# Antibody mutations against an N-acetyltransferase domain-containing protein

Target sequence: MNIRLAQSQDTEAICHLLEQMGYSQPLGLVQEQFQKLSEDPNAITLVAADDSHVYGVLSLYFIPQIALKGDFAKICYLCVDQNMRGKGVGHLLIQEAERLAKQRGCDRMELHSGIQRPLAHQFYLKEGYVEAPKYFRKALN

Starting Fv, numbered sequentially along each chain: VH: QVQLVETGGGLVQPGGSLRLSCEASEIKLSISILTWVRQAPGKGLEWVSLILKAGLLFLSDSLKGRFTVSRDNSKNTMNLEMNSLRAGDTAVYYCARLNDYNPNYFDVWGQGTTVTVSS VL: AIQLTQSPSSLSASVGDRVTITCQATHDLSYYKNWYQQKPGKAPKLLIYDATKLETGVPSRFSGSGFGTTFTFTISSLQPEDIATYFCHQLTISESIFGPGTKVEIK

Computed backbone of the complex, before any changes:
């Protein structure tokens, strides 16, 4: 199992992983969004995979800062196949994302959404993340 | 239609410096993955560097501290700054691109530019 | 770091012969297994990607197979224009490693 860049043929597996996390979307929509991310110079999508299967996906985005010298890296989504949880797949994905962020010169890793579960909080604490200040959301409907 | 053209090769003395450029046409470097690969006379291919999108720049461990790689999006070029050159750096330097569809192999290569390091 | 070896380092065969080259890796990067052809004085040219897939315009006499740490490249019927050095290749997110090459000659 290796961590690699996602490819267009991974979108069916990514769609399945997202569904396990409660994001049920048509494959066509996932394919369109993946294409958009592929054409974004600040977006990187990682997968944990072997020759046969994709076991996890991490969506990474680099955000410029006006007040600070470095960019910061945001984990937008992290999904691991339910049958592979607790086997270090999430750690490998995070480790690679942090390596890329360090190489870019980012001063920190952040995540803000998509992880609202006690087990996910325990996972990130174990990975060395600290709970940050409150964030606020507003629907724009 | 995609073309890569290397420039900046030449003869240089040991300890000297040289800057190579790879100019790309028909592709946007800001979202492309590019590499420098070198080949010493009569030898195999040796990876030098990789540029991913998102400002990610990688160098072969043996060349860190002497070489740097950069991208100039306004000129659509990738550059290789070579310092403290040694006879062992004598090679043809190629730039190449990963396939935009499947970023797992180099599908476009330049013709190469020759660097000769000799007294 | 990943290391690749190739076997044999050189070979000489007749026109029409079947030729096989083997690449051995220290780590299983099984997804990114490629083969390049290089003729003297020319840039490398991709022949096989993803272990088994032919690049557009590559003759069907070229093929690749294998998984894990070992993958192979085959010319089913050697032609005079196939005189070249052949390199295996593996790629990670941050590294690109080539094998030492196999020189193929006609008897």
């Amino acid at each position: 199992m290796n961590i690699r860049l996602a490819q267009s043929q991974d979108t069916e597996a990514i769609c399945h992983l997202l569904e396990q996390m409660g994001y049920s979307q048509p494959l066509g929509l996932v394919q369109e969004q993946f294409q958009k991310l592929s054409e974004d110079p600040n977006a990187i999508t990682l997968v944990a995979a072997d020759d046969s299967h994709v076991y996890g996906v991490l969506s990474l985005y680099f955000i410029p800062q006006i007040a600070l010298k470095g960019d910061f890296a945001k984990i937008c989504y992290l999904c691991v196949d339910q049958n592979m949880r607790g086997k270090g797949v999430g750690h490998l994905l995070i480790q690679e994302a942090e390596r890329l962020a360090k190489q870019r010169g980012c001063d920190r890793m952040e995540l803000h959404s998509g992880i609202q579960r006690p087990l996910a909080h325990q996972f990130y604490l174990k990975e060395g993340y600290v709970e940050a200040p409150k964030y606020f959301r507003k629907a724009l409907n | 239609q995609v073309q890569l053209v290397e420039t900046g090769g030449g003869l240089v003395q040991p300890g000297g410096s040289l800057r190579l450029s790879c100019e790309a046409s028909e592709i946007k470097l800001s979202i492309s993955i590019l590499t420098w690969v070198r080949q010493a006379p009569g030898k195999g291919l040796e990876w030098v560097s990789l540029i991913l999108k998102a400002g990610l720049l990688f160098l072969s461990d043996s060349l860190k501290g002497r070489f740097t790689v950069s991208r100039d999006n306004s000129k659509n070029t990738m550059n290789l700054e070579m310092n403290s050159l040694r006879a062992g750096d004598t090679a043809v330097y190629y730039c190449a691109r990963l396939n935009d569809y499947n970023p797992n192999y180099f599908d476009v290569w330049g013709q190469g530019t020759t660097v000769t390091v000799s007294s | 770091a990943i290391q690749l070896t190739q076997s044999p380092s050189s070979l000489s065969a007749s026109v029409g012969d079947r030729v096989t080259i083997t690449c051995q890796a220290t780590h299983d990067l099984s997804y990114y297994k490629n083969w390049y052809q290089q003729k003297p004085g020319k840039a490398p040219k991709l022949l096989i990607y993803d272990a088994t897939k032919l690049e557009t315009g590559v003759p069907s006499r070229f093929s690749g197979s294998g998984f894990g740490t070992t993958f192979t490249f085959t010319i089913s019927s050697l032609q005079p224009e196939d005189i070249a050095t052949y390199f295996c290749h593996q790629l990670t997110i941050s590294e690109s490693i080539f094998g030492p090459g196999t020189k193929v000659e006609i008897k």

All structures and binding outcomes here are computed, not measured.

## VH p.Leu56Val, VH p.Phe58Ser, VL p.Ser94Asp

VH Leu56 rests against target Leu100, Gln103 and Arg104, VH Phe58 meets target Gln103, and VL Ser94 hydrogen-bonds to target Arg99. Is this mutant positive, negative or null for affinity?

Prediction: Strongly negative, most likely. No reliable binding pose emerges. Smaller VH side chains may leave the target helix poorly covered, though no single mutation is isolated.

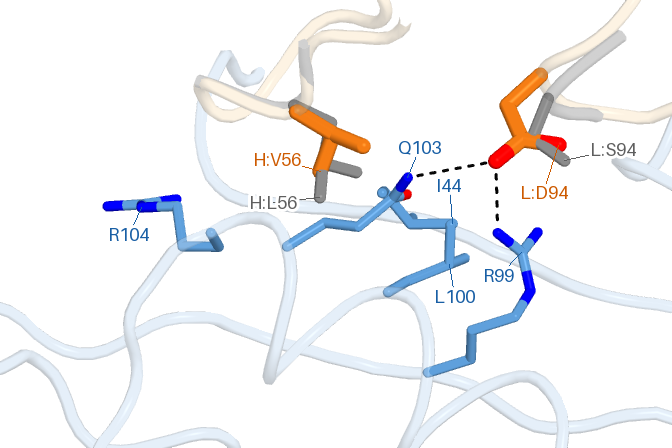
VH p.Leu56Val and VL p.Ser94Asp near target Arg99, Leu100 and Gln103, with old side chains gray, new ones orange and target residues blue. Throughout, dashed lines are the polar contacts of just the one model drawn; only those that persist from model to model count as bonds in the text.

## VL p.Ser30Pro, VL p.Ser94Gly

VL Ser30 and Ser94 hydrogen-bond to target Asp51 and Arg99, respectively. In which direction does replacing them push binding?

Prediction: Downward. Both hydroxyl bonds vanish, and VL Asp50 approaches the like-charged target Asp51. These costs probably outweigh a new bond from the VL Ile93 backbone to target Arg99.

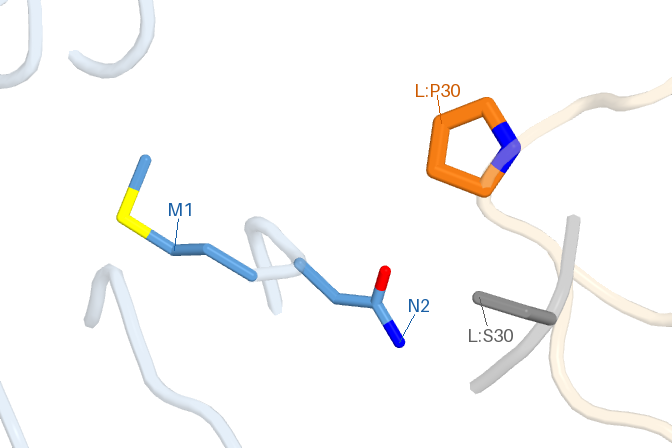
VL p.Ser30Pro near target Met1 and Asn2, with the parent overlaid on the new pose.

## VH p.Leu56Tyr, VH p.Pro103Leu

VH Leu56 lies against the target helix around Leu100, while VH Pro103 grazes target Gln7. Would you expect affinity to go up or down?

Prediction: Far down. The antibody cannot be placed with confidence. Tyrosine may crowd the helix, or losing proline may loosen CDR-H3.

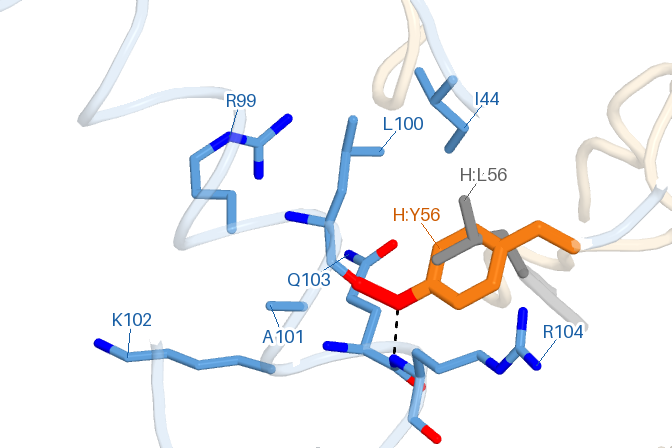
VH p.Leu56Tyr beside target Leu100, Gln103 and Arg104.

## VH p.Gly55Trp, VH p.Phe58Trp

VH Gly55 brushes target Arg104, and VH Phe58 leans on target Gln103. How would you rate this pair for affinity?

Prediction: Strongly negative, most likely. There is no dependable pose to inspect, but two bulky indole rings may not fit around CDR-H2.

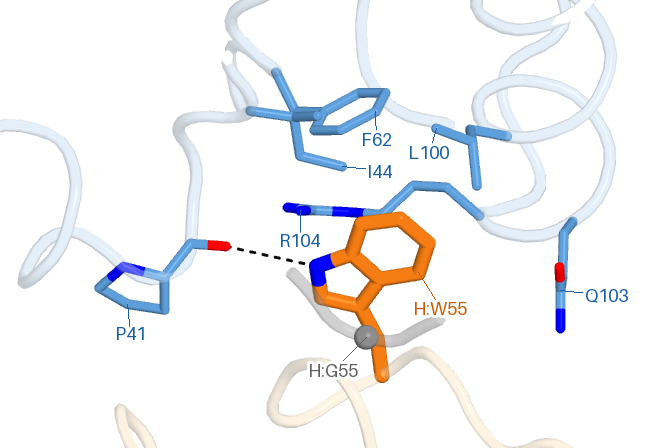
VH p.Gly55Trp near target Pro41, Phe62 and Arg104.

## VH p.Ile31Ser, VH p.Lys53Leu, VL p.Tyr31Lys

VH Ile31 contacts target Glu39 and Pro41, and VL Tyr31 contacts target Arg4. VH Lys53 hydrogen-bonds to the target backbone at Leu37, Ser38, Asp40 and Ala43. Which way does binding move?

Prediction: Sharply downward. The complex becomes uncertain. Leucine's side chain cannot donate hydrogen bonds to backbone carbonyls, a plausible cause, although the other mutations may contribute.

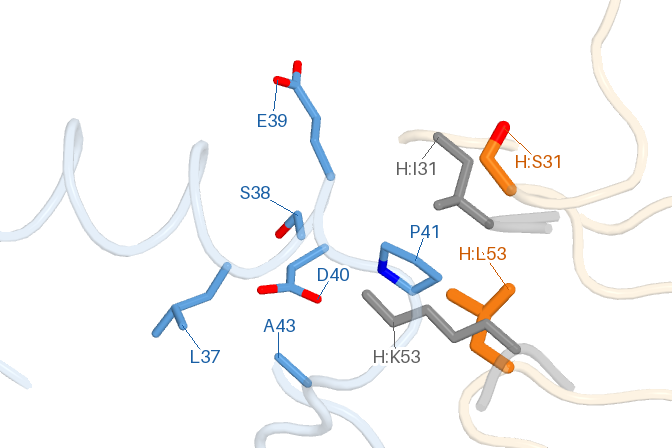
VH p.Lys53Leu and p.Ile31Ser, overlaid on the parent's pose, near target Leu37 through Pro41 and Ala43.

## VH p.Asn104Ser, VL p.Leu29Asp, VL p.Tyr32Trp

VH Asn104 skims target Gln7, and VL Leu29 skims target Asn2. VL Tyr32 rests on target Arg4 and hydrogen-bonds to Gln7. Does affinity go up or down?

Prediction: Down. VH Ser104 gains a hydrogen bond to target Gln7, while VL Trp32 contacts target Arg4 and Gln7 without one. This exchange does not clearly explain the decline.

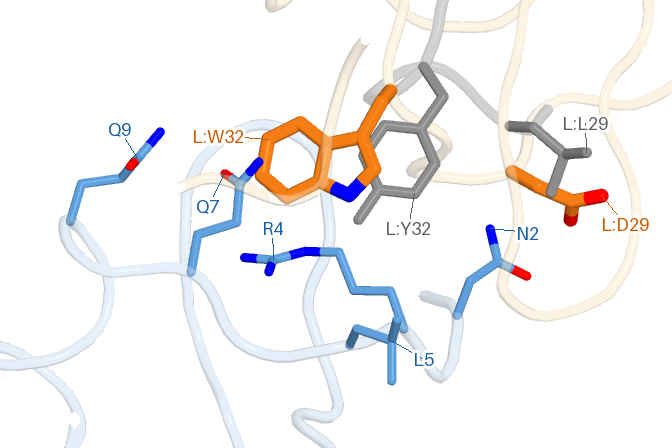
VL p.Tyr32Trp and p.Leu29Asp near target Asn2, Arg4 and Gln7.

## VH p.Leu29Ile, VH p.Asp100Pro, VH p.Asn102Gln

VH Leu29 and Asp100 make no lasting target contact, and VH Asn102 grazes target Gln7 and Gln9. Is the effect on affinity positive, negative or null?

Prediction: Positive, most likely. This mutant becomes the parent sequence. The replacements add no contacts themselves, but VL Tyr32 gains a hydrogen bond to the target Leu5 backbone. Proline may help indirectly by stiffening CDR-H3, though the three effects cannot be separated.

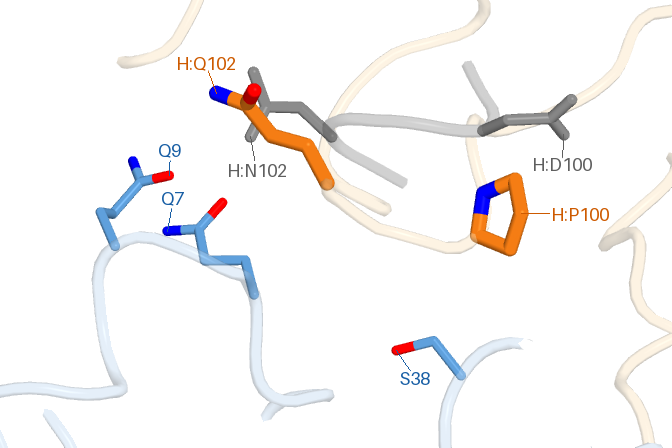
VH p.Asn102Gln and p.Asp100Pro near target Gln7, Gln9 and Ser38.

## VH p.Leu56Ile, VL p.Tyr32Pro

VH Leu56 touches target Leu100, Gln103 and Arg104. VL Tyr32 meets target Arg4 and bonds to the Leu5 backbone. In which direction is binding pushed?

Prediction: Upward. Both mutations join the parent sequence. VH Ile56 keeps those helix contacts and also reaches target Phe62, suggesting that its branching suits this hydrophobic patch. VL Pro32 retains target Arg4 but loses the hydrogen bond. Either mutation could drive the gain.

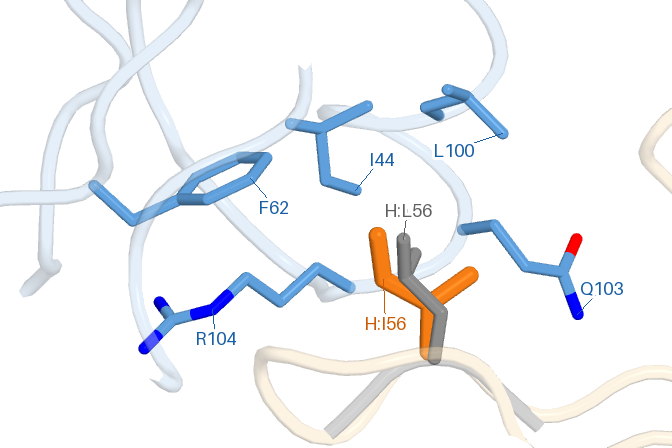
VH p.Leu56Ile among target Phe62, Leu100, Gln103 and Arg104.

## VH p.Leu98Ser, VL p.Thr52Ser

Neither original residue touches the target consistently. Do you think affinity moves up or down?

Prediction: Up. Both mutations enter the parent sequence. Neither serine makes steady contact, but VH Ile33 now settles against target Leu5, perhaps because the loops repack.

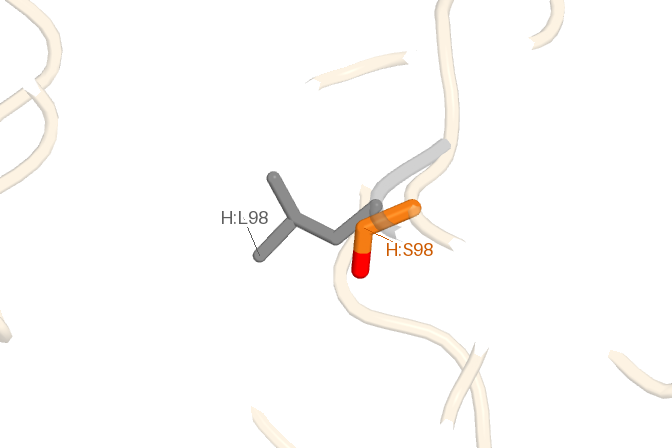
VH p.Leu98Ser, with no target residue close enough to show.

## VH p.Asn104Gly, VL p.Tyr31Glu

In the current parent sequence, VH Asn104 hydrogen-bonds to target Gln7 and the Leu5 backbone, while VL Tyr31 lies against target Asn2. Is this pair positive, negative or null for affinity?

Prediction: Strongly negative, most likely. Glycine loses both bonds. VL Glu31 hydrogen-bonds to target Asn2, but VL Pro32 leaves target Arg4 and VL Asp28 nears target Asp51. Lost contacts and charge repulsion probably combine.

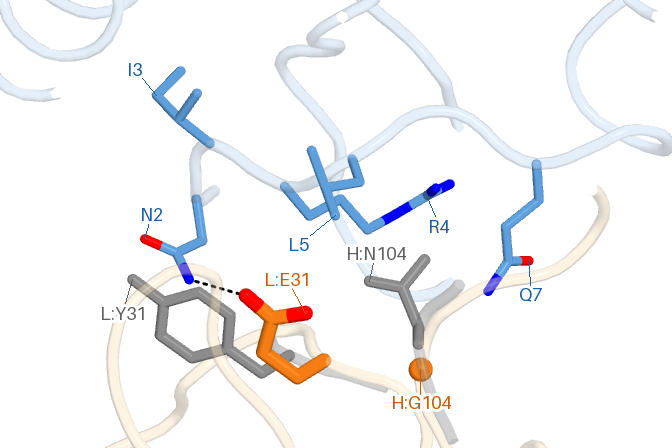
VL p.Tyr31Glu and VH p.Asn104Gly near target Asn2, Leu5 and Gln7.

## VL p.Asp50Gln, VL p.Ile93Tyr

VL Asp50 hydrogen-bonds to target Gln7, and VL Ile93 nestles among target Ile3, Arg4, Leu5, Glu96 and Leu100. Which way do these mutations push binding?

Prediction: Downward. VL Gln50 preserves the bond. VL Tyr93 hydrogen-bonds to target Glu96 but loses Ile3 and Arg4, suggesting that compact isoleucine fits better between strand and helix.

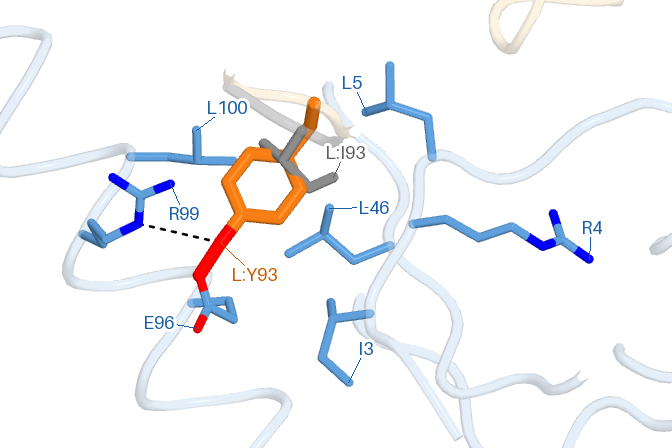
VL p.Ile93Tyr near target Ile3, Arg4, Leu5 and Glu96.

## VH p.Pro100Arg, VH p.Pro103Thr

VH Pro100 brushes target Ser38, while VH Pro103 covers target Leu5, Ala6 and Gln7. In your opinion, does affinity go up or down?

Prediction: Far down. VH Arg100 forms a salt bridge with target Glu39, and VH Thr103 bonds to the target Ala6 backbone. However, VH Tyr101 and Asn104 lose hydrogen bonds to target Ser8 and Leu5, respectively. One or both prolines may hold these neighbors in position.

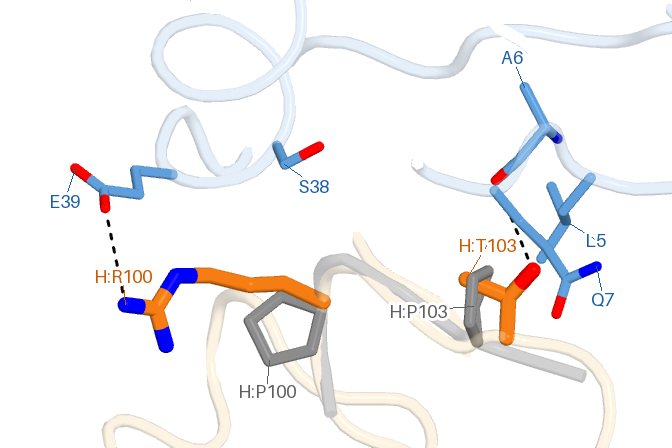
VH p.Pro103Thr and p.Pro100Arg near target Leu5, Ala6, Ser38 and Glu39.

## VH p.Lys53Glu, VH p.Ala54Tyr

VH Lys53 bonds to the target backbone around Ser38. VH Ala54 touches target Phe62, and its backbone bonds to target Pro41 and Arg104. How would you rate this mutant for affinity?

Prediction: Strongly negative, most likely. No convincing pose remains. Glutamate would plausibly repel the carbonyl oxygens that welcome lysine at the helix end, and tyrosine may overfill alanine's space.

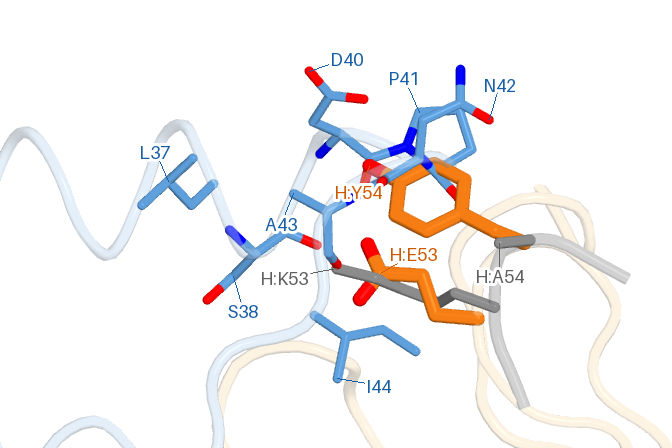
VH p.Ala54Tyr and p.Lys53Glu, overlaid on the parent's pose, near target Leu37, Ser38, Asp40 and Pro41.

## VH p.Asn104Val, VL p.Lys33Leu

VH Asn104 hydrogen-bonds to target Leu5 and Gln7, and VL Lys33 forms a salt bridge with target Asp51. In which direction does binding shift?

Prediction: Downward. VH Val104 merely rests on target Gln7, and VL Leu33 has no stable target partner. The bond from VL Asp50 to target Gln7 also disappears. Hydrophobic side chains seem poor substitutes at these polar sites.

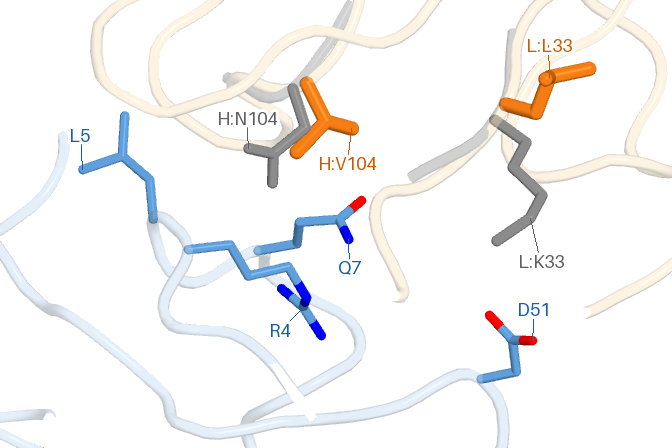
VH p.Asn104Val and VL p.Lys33Leu near target Leu5, Gln7 and Asp51.

## VH p.Gly55Leu, VH p.Tyr101Met

VH Gly55 skims target Arg104. VH Tyr101 contacts target Gln35 and Ser38 and hydrogen-bonds to target Glu39 and, through its backbone, Ser8. Would you say affinity goes up or down?

Prediction: Neither direction, it seems, so the parent sequence stays. VH Leu55 remains peripheral. VH Met101 keeps a backbone bond to target Ser8 and gains contact with target Phe34, which may offset losing Glu39.

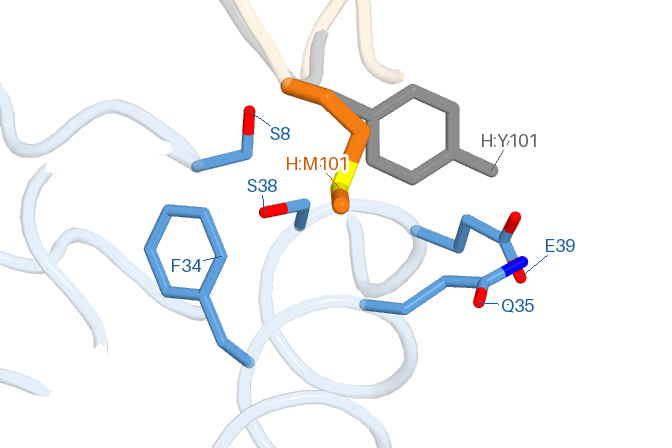
VH p.Tyr101Met near target Ser8, Phe34, Gln35, Ser38 and Glu39.

## The resulting design

The best design carries VH p.Leu29Ile, p.Leu56Ile, p.Leu98Ser, p.Asp100Pro and p.Asn102Gln, with VL p.Tyr32Pro and p.Thr52Ser. It is predicted to bind far better than the starting Fv, through a confidently modelled interface.

Final sequence: VH: QVQLVETGGGLVQPGGSLRLSCEASEIKISISILTWVRQAPGKGLEWVSLILKAGILFLSDSLKGRFTVSRDNSKNTMNLEMNSLRAGDTAVYYCARSNPYQPNYFDVWGQGTTVTVSS VL: AIQLTQSPSSLSASVGDRVTITCQATHDLSYPKNWYQQKPGKAPKLLIYDASKLETGVPSRFSGSGFGTTFTFTISSLQPEDIATYFCHQLTISESIFGPGTKVEIK

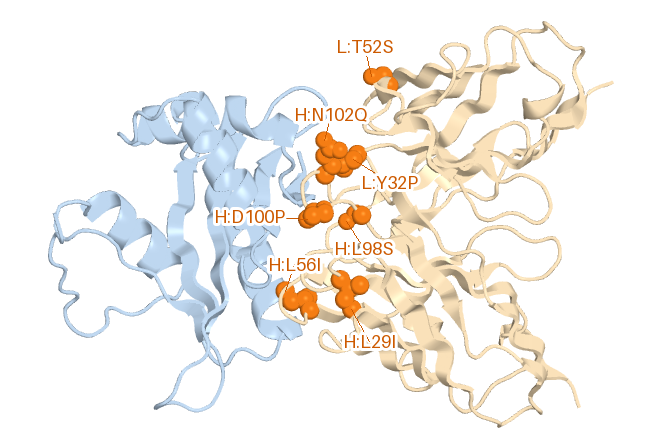
The final complex, with the target pale blue, the binder pale orange and mutated side chains as orange spheres.

## What the predictions favor

In CDR-H2, the predictions favor VH Lys53 donating hydrogen bonds to the target backbone, a small VH Ala54, and hydrophobic VH Ile56 and Phe58 against the target helix at Leu100 and Gln103. In CDR-H3, they favor rigid VH Pro100 and Pro103, a backbone bond from VH position 101 to target Ser8, and the VH Asn104 amide facing target Leu5 and Gln7.

On VL, they favor positive Lys33 opposite target Asp51, branched Ile93 between strand and helix, and the Ser94 hydroxyl near target Arg99.

They disfavor large aromatics at VH 54 to 56, removing hydrogen-bonding side chains at VH 53 and 104, and bringing acidic groups near target Asp51. Every mutant combines mutations, so these single-position preferences remain inferences.